Side-chain changes in a minibinder against a DUF1801 domain-containing protein

The starting design is a helical minibinder of 88 residues, modelled against a DUF1801 domain-containing protein from a Flavobacteriales bacterium. All structures and shifts in binding described here are computed, and none is confirmed by measurement.

Target sequence: MVINNKSSVNRISKKIAFEFVLEALISLDPIVKPMFGCHAIYVEEKIIFMLRNRESEPYDNGVWLATSPQYHTSLERELPSMRSIKLFGGGKTKWQNIPMEADDFEESVFKACEMVLNRDI

Starting design: QRLRLLFRRLIRLLDLLRREGFRVPRSAVERVFNYIDNRASDDEDGVVDVFMFAFLALSEDNDEMENFFSREFADADDDEILEFLRRQ

This is the structural model for those sequences.
């Protein structure tokens, strides 16, 4: 079986976008996995975020949230800059984006992290 | 160089998932194909975005498929992803 642990030396040039997210989630012991030019954030073996800052499709750069449908109304209220992902054709899907370009980007991401800590996402 | 390469690589991905025992919902496949058809750009950077879209769309609510993708494509750069799929 091929394990997904590769030498970190071979990936020195891959920087974690929006690394402050890891500090905000530190009490949950998050695991970071590089994936598709982004970084997936796992808590308790469930992916909760994708951290995306790529030159391709920059409209979709930001912190992508793995959301539950039951929380979409409260998420939209608490995170007014959260928007659908153009790469996914838009719409209310599991994955929603707090865009990097939002004026309240960092504030919104900290709020999303609080909602993860409270299991309200 | 229209989009034929991307469609071929997607087909190889679907064949890989089928060989691994996954059932791939038709609606998820249609979303990925519609995404590829509607792309404004078909440059090489877009290949990774297509496969990330395919990963998240195909593995939505399927933890086993998500884990398979995470295991197979963790730490992979664009060239490594393309090489892996070419070998399939």
């Amino acid at each position: 079986m091929v394990i997904n642990n590769k030498s970190s030396v071979n990936r020195i040039s891959k920087k974690i976008a929006f690394e402050f997210v890891l500090e905000a989630l530190i009490s949950l012991d998050p695991i970071v996995k590089p994936m598709f030019g982004c970084h997936a954030i796992y808590v308790e073996e469930k992916i909760i975020f994708m951290l995306r800052n790529r030159e391709s499709e920059p409209y979709d750069n930001g912190v992508w949230l793995a959301t539950s449908p039951q929380y979409h109304t409260s998420l939209e209220r608490e995170l007014p800059s959260m928007r659908s992902i153009k790469l996914f054709g838009g719409g209310k899907t599991k994955w929603q984006n707090i865009p990097m370009e939002a004026d309240d980007f960092e504030e919104s991401v900290f709020k999303a992290c609080e909602m993860v800590l409270n299991r309200d996402i | 160089q229209r989009l034929r390469l991307l469609f071929r690589r997607l087909i190889r991905l679907l064949d890989l998932l089928r060989r691994e025992g996954f059932r791939v919902p038709r609606s998820a496949v249609e979303r990925v194909f519609n995404y590829i058809d509607n792309r404004a750009s078909d440059d090489e950077d877009g290949v990774v975005d297509v496969f990330m879209f395919a990963f998240l769309a195909l593995s939505e609510d399927n933890d086993e498929m998500e884990n398979f993708f995470s295991r197979e494509f963790a730490d992979a750069d664009d060239d490594e992803i393309l090489e892996f799929l070419r070998r399939q």

Binder helix 3 forms the middle of the interface. Its V48, F51, M52 and F55 gather around target F36, a loop residue also met by binder F73 and I81. Binder M52 reaches on to target C38, M50 and W64, while binder Y35, F53 and L56 cover a hydrophobic patch that includes target L87, F88 and W95. On the polar side, binder D49 forms salt bridges with target R52 and R54, and binder R39 pairs with target E57.

Each candidate is made from the best design so far, the incumbent, and compared with it. Residues belong to the binder unless marked as the target's.

Candidate 1. F55->L with E60->D is expected to lower affinity for the target. In the incumbent, F55 in helix 3 lies against target M35 and F36, and loop residue E60 rests on target K94. Both replacements are smaller and may fall short of these partners, but the candidate cannot be placed reliably, and the two effects cannot be separated.

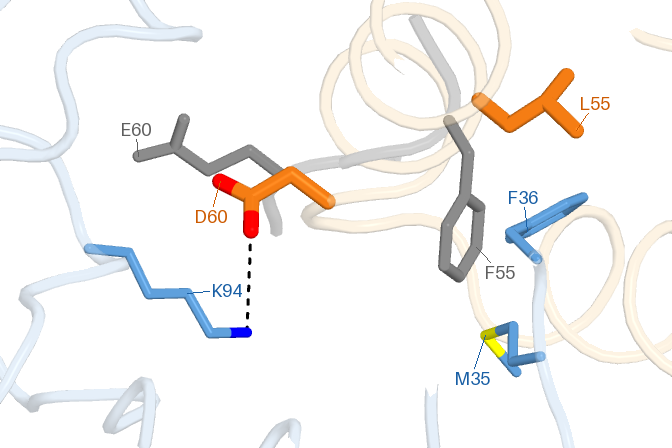
F55->L and E60->D near target M35, F36 and K94, with old side chains in gray, new ones in orange and target residues in blue. Only one of the repeated predictions is pictured each time, with dashes for its possible hydrogen bonds; only those that persist from model to model count as bonds in the text.

Candidate 2. With D63->E, the binder is predicted to bind about as strongly as before. D63 in helix 4 forms a salt bridge with target K46, whereas the longer glutamate finds no lasting partner. That bridge therefore seems to contribute little. The incumbent stays.

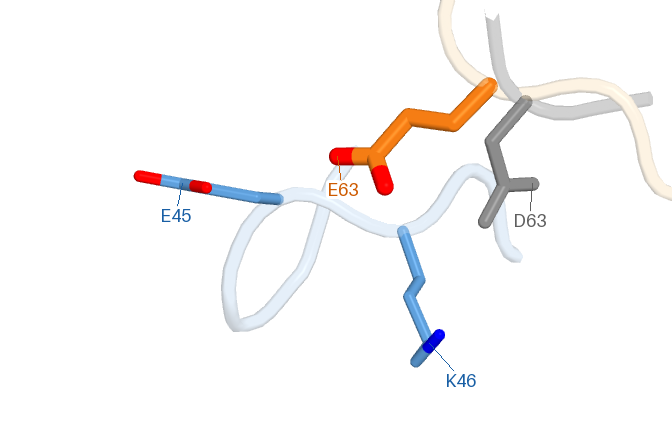
D63->E beside target E45 and K46.

Candidate 3. M52->Y with S70->H is likely a setback. M52 sits among target F36, C38, M50 and W64, and S70 in helix 4 hydrogen bonds to target K33. A rigid tyrosine ring may fit poorly where flexible methionine lies, although no dependable complex emerges to show this or to apportion the loss.

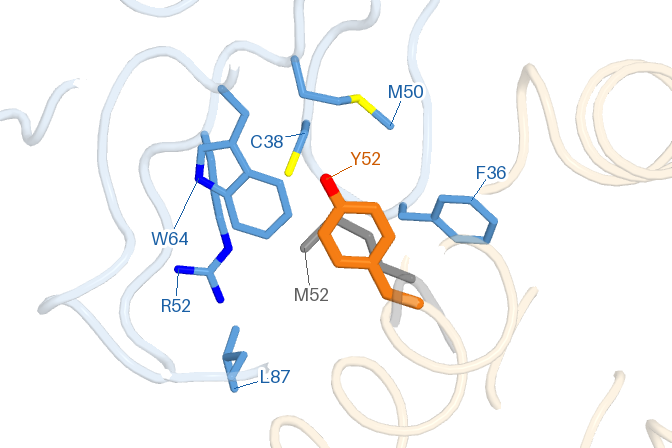
M52->Y among target F36, C38, M50 and W64.

Candidate 4. M52->I alone seems to diminish predicted affinity. The binder's position becomes uncertain, so the new contacts are unknown. Isoleucine is hydrophobic too, but shorter and branched near the backbone, which suggests that the pocket between target F36 and W64 selects for shape as well as nonpolar character.

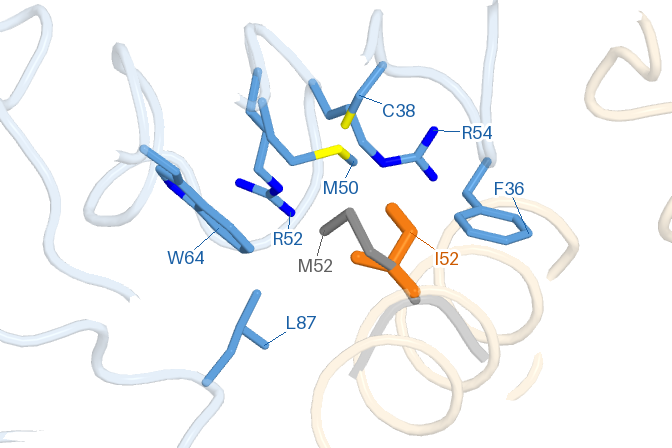
M52->I with target F36, C38, M50 and W64 around it.

Candidate 5. N38->A with S70->H is expected to raise affinity greatly. Where serine hydrogen bonds to target K33, histidine lies against target K33, M35 and Y42 and hydrogen bonds to that tyrosine. F69 also joins the group around target F36, while E60 leaves target K94. A ring with polar atoms plausibly suits this partly polar strand surface. Position 38 in helix 2 has no stable target contact in either form, but alanine may steady the helix, so neither change earns sole credit. Both are carried forward in the new incumbent.

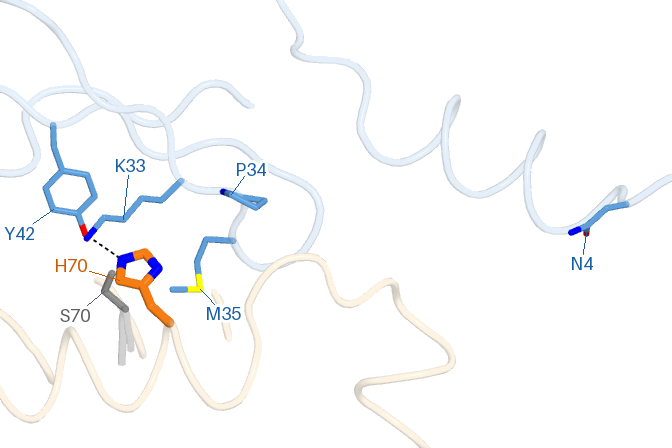
S70->H next to target K33, M35 and Y42.

Candidate 6. If the binder takes D49->H and H70->W, it is predicted to bind less strongly. D49 in helix 3 bridges to target R52 and R54 and hydrogen bonds to target S56. Histidine hydrogen bonds to target R52 and touches target R54 and L87, without salt bridges. W70 spreads over target M35, F36, Y42, I47, M50 and W95 but lacks the hydrogen bond to the tyrosine. The binder shifts, and L56 leaves target M50 and W64. The broader packing apparently fails to repay these losses.

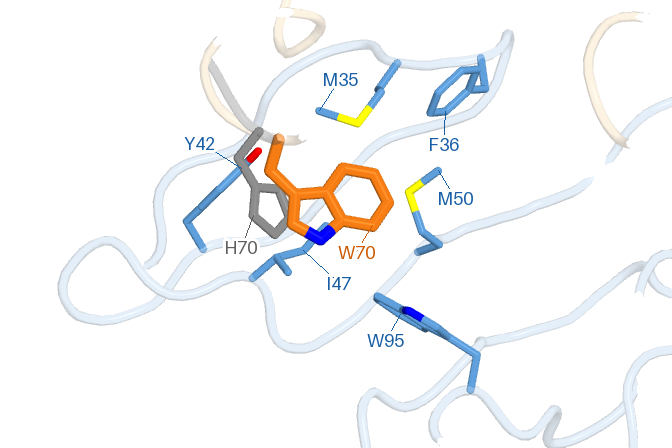
H70->W near target M35, F36, Y42 and W95, with the old binder laid onto the new pose.

Candidate 7. F55->L, now on its own, is likely a major setback. Phenylalanine contacts target M35 and F36, and with leucine the complex cannot be modelled with confidence. The flat ring probably provides reach and packing surface that a smaller aliphatic group lacks.

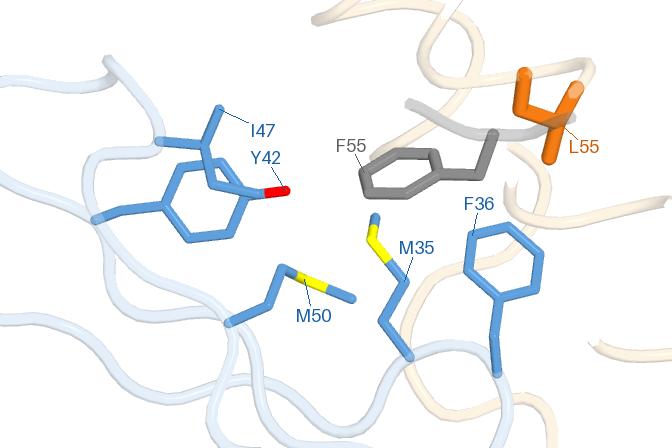
F55->L facing target M35, F36 and M50.

Candidate 8. F55->Y seems to enhance predicted affinity. Tyrosine preserves the contacts with target M35 and F36 and extends to target M50. The binder shifts, bringing R31 onto target F88 and giving D45 a salt bridge and a backbone hydrogen bond with target R54. Meanwhile L56 leaves target M50, and E66 leaves target Y42. The gain may come from the longer aromatic side chain, the new seating or both. This candidate becomes the incumbent.

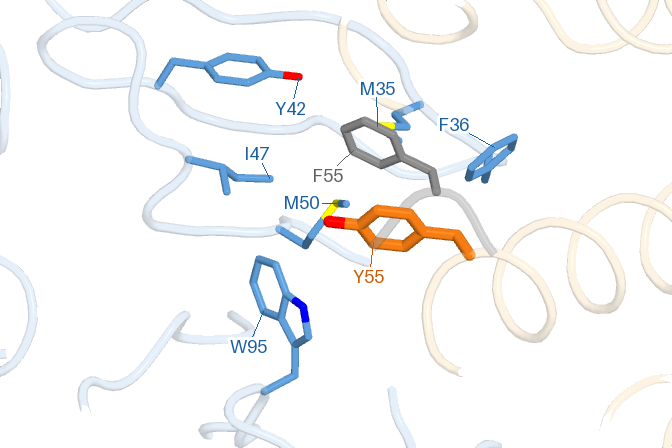
F55->Y alongside target M35, F36, M50 and W95.

Candidate 9. R39->H is expected to lower affinity sharply. The loop arginine forms a salt bridge with target E57, while histidine, shorter and mostly uncharged, holds no steady contact. M52 also loses target L87, and A74 loses target K33. A new bridge between D78 and target R54 does not appear to compensate.

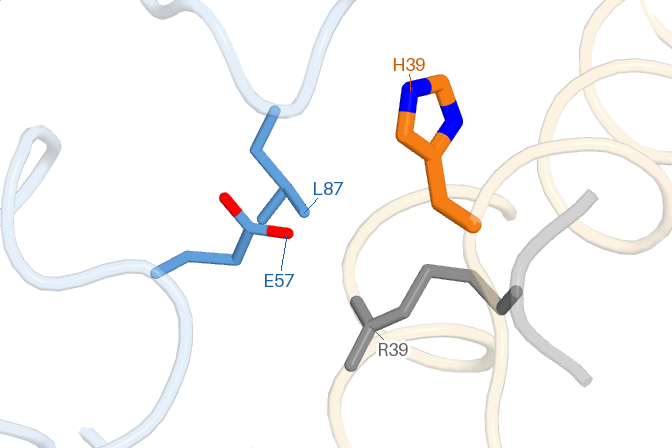
R39->H near target E57 and L87.

Candidate 10. With Y35->F and D45->E, the binder is predicted to bind much less strongly. Position 35 in helix 2 touches target L87 with either ring. In helix 3, E45 keeps the salt bridge to target R54 but gives up the backbone hydrogen bond there and bonds to the backbone of target S56. R31 and A57 both lose target F88. The longer acid may disturb the seating of the binder, though the missing tyrosine hydroxyl could also matter.

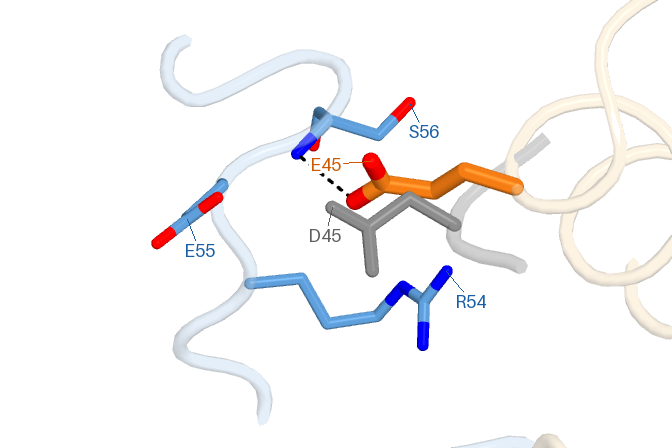
D45->E beside target R54, E55 and S56.

Candidate 11. F51->I with M52->L is likely a large setback. I51 still meets target F36, as phenylalanine does. L52 retains target F36 and W64 but lacks methionine's contacts with target C38, M50 and L87, and the bridge from D45 to target R54 disappears. An underfilled pocket is a plausible cause, although this pair does not isolate it.

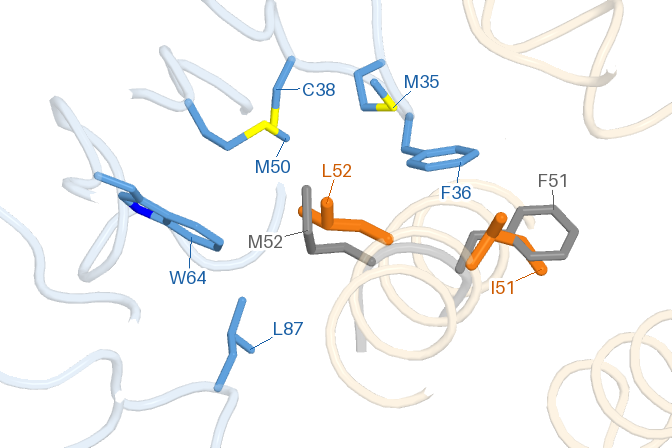
M52->L and F51->I among target F36, C38, M50 and W64.

Candidate 12. Y55->V seems to diminish predicted affinity severely. Tyrosine spans target M35, F36 and M50, whereas valine reaches only target F36. Taken with the leucine result, this suggests that position 55 needs an aromatic ring to lie against the target's methionines.

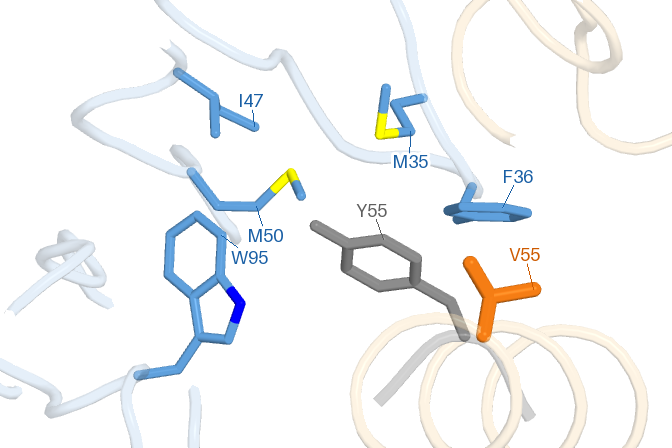
Y55->V facing target M35, F36 and M50.

Candidate 13. V48->A is expected to raise affinity for the target. Valine in helix 3 touches target F36 and R54, and alanine keeps only the former. Y55 gains target W95 and E60 gains target K92, while Y35 leaves target L87 and D45 loses its salt bridge to target R54. The contacts alone do not explain the gain; a small, helix-favoring residue may let helix 3 settle better. The change is carried forward in the new incumbent.

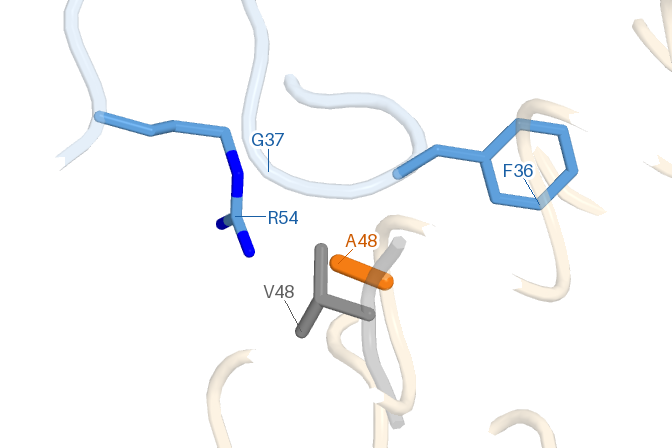
V48->A next to target F36, G37 and R54.

Candidate 14. If the binder takes R31->H, it is predicted to bind far less strongly. From helix 2, arginine lies along target F88 and hydrogen bonds to its backbone. Histidine, probably too short, makes neither contact. The binder also moves, drawing A48 off target F36 and Y55 off target M50 and W95, and new polar contacts elsewhere do not appear to offset this.

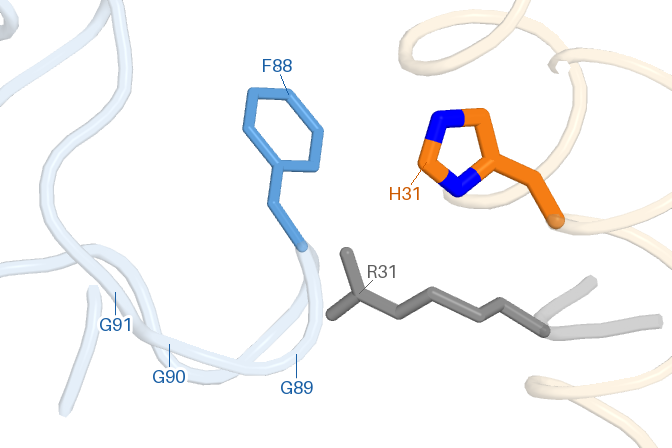
R31->H near target F88, G89, G90 and G91.

Candidate 15. D49->V is likely a severe setback. Valine cannot reproduce aspartate's salt bridges with target R52 and R54 or its hydrogen bond to target S56, and no trustworthy arrangement of the complex is found. This agrees with candidate 6 and suggests that the target's arginines favor a negative partner here.

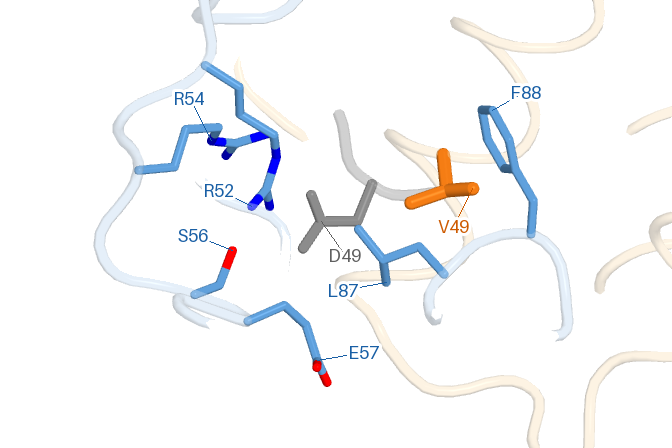
D49->V amid target R52, R54 and S56.

Candidate 16. F53->V seems to diminish predicted affinity. Phenylalanine in helix 3 covers target L87 and F88, while valine touches only the leucine. Y35 and D49 pick up contacts with target L87, but these apparently do not replace the aromatic packing against target F88.

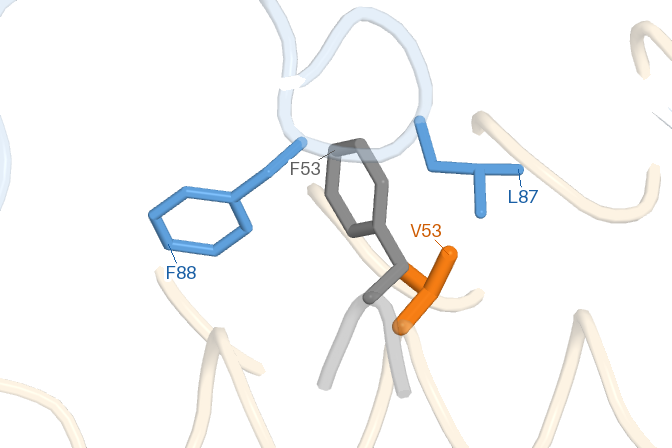
F53->V opposite target L87 and F88.

Candidate 17. F51->L is expected to leave affinity essentially intact. Leucine contacts target F36 as phenylalanine does. A48 loses that residue, while D45 regains its bridge to target R54. Position 51 thus appears to manage with a nonpolar side chain that has no ring. The incumbent stays, with F51.

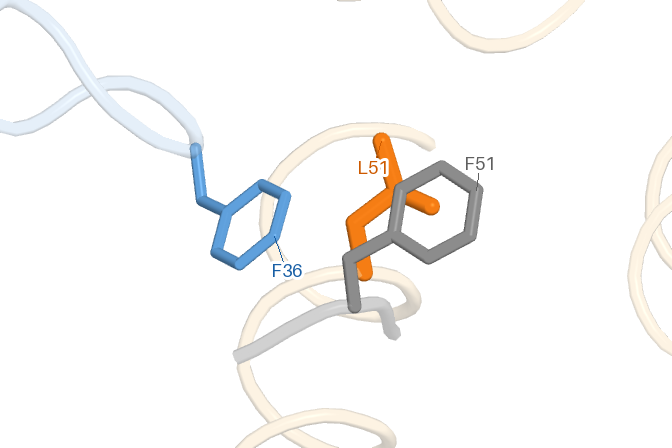
F51->L beside target F36.

Candidate 18. With M52->L alone, the binder is predicted to bind much less strongly. Leucine again holds target F36 and W64 while missing target C38 and M50, so this change could account for much of the loss in candidate 11. Methionine's long, unbranched chain probably fits the pocket in a way that leucine, isoleucine and tyrosine do not.

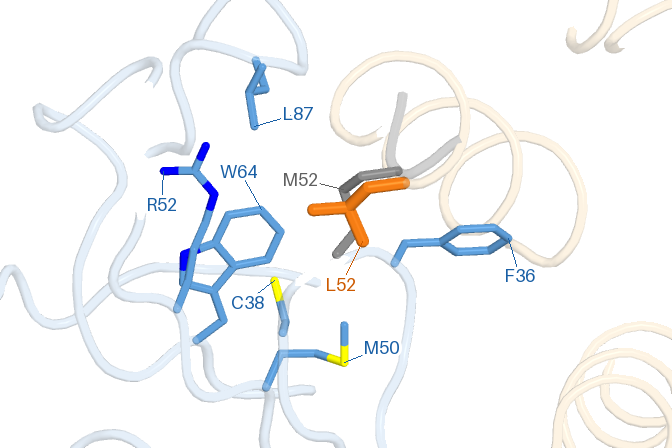
M52->L among target F36, C38, M50 and W64.

Candidate 19. D45->G is likely a major setback. Aspartate lies near the like-charged target E55 but makes a backbone hydrogen bond with target R54. Glycine only grazes target S56 and E57, and R31 loses its hydrogen bond to target F88. Any relief from repulsion seems outweighed, perhaps because glycine loosens helix 3.

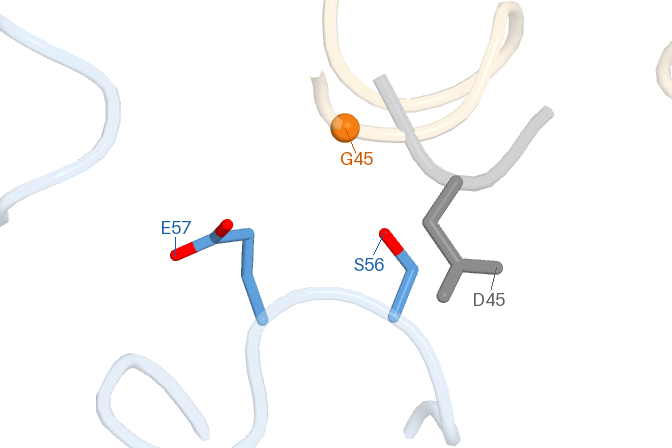
D45->G near target S56 and E57, with the old binder laid onto the new pose.

The best design overall is candidate 13, which carries N38->A, V48->A, F55->Y and S70->H. It is predicted to bind far better than the starting design, and its interface is modelled with confidence.

Final design: QRLRLLFRRLIRLLDLLRREGFRVPRSAVERVFNYIDARASDDEDGVADVFMFAYLALSEDNDEMENFFHREFADADDDEILEFLRRQ

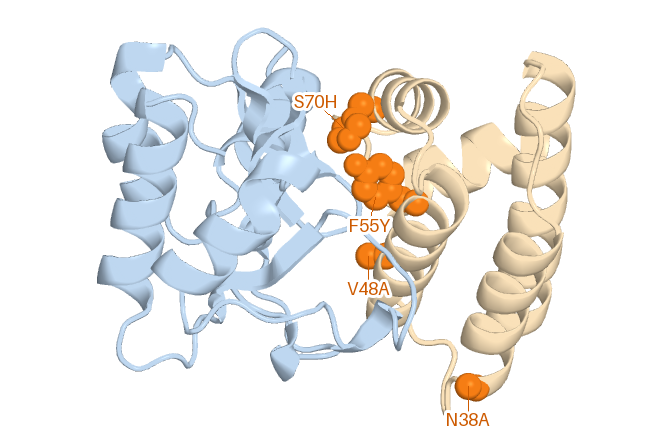
The whole final complex, with the target in pale blue, the binder in pale orange and side chains that differ from the start as orange spheres.

The predictions favor a binder that encloses target F36 in nonpolar side chains, here A48, F51, M52, Y55, F69, F73 and I81. Within helix 3 they favor methionine at 52 to reach target C38 and M50, an aromatic ring at 55 with tyrosine ahead of phenylalanine, and phenylalanine at 53 against target L87 and F88. Alanine is preferred to valine at 48. Histidine at 70, hydrogen bonded to target Y42, is favored together with alanine at 38, although their separate shares are unknown.

Around this core, the predictions favor aspartate at 49 facing target R52 and R54, aspartate at 45, and arginines at 31 and 39 that reach target F88 and E57, respectively. Leucine at 51 and glutamate at 63 are tolerated without gain. The changes to avoid are branched aliphatic residues at 52 or 55, valine at 53, loss of the charge at 49, histidine in place of either arginine, and glycine at 45.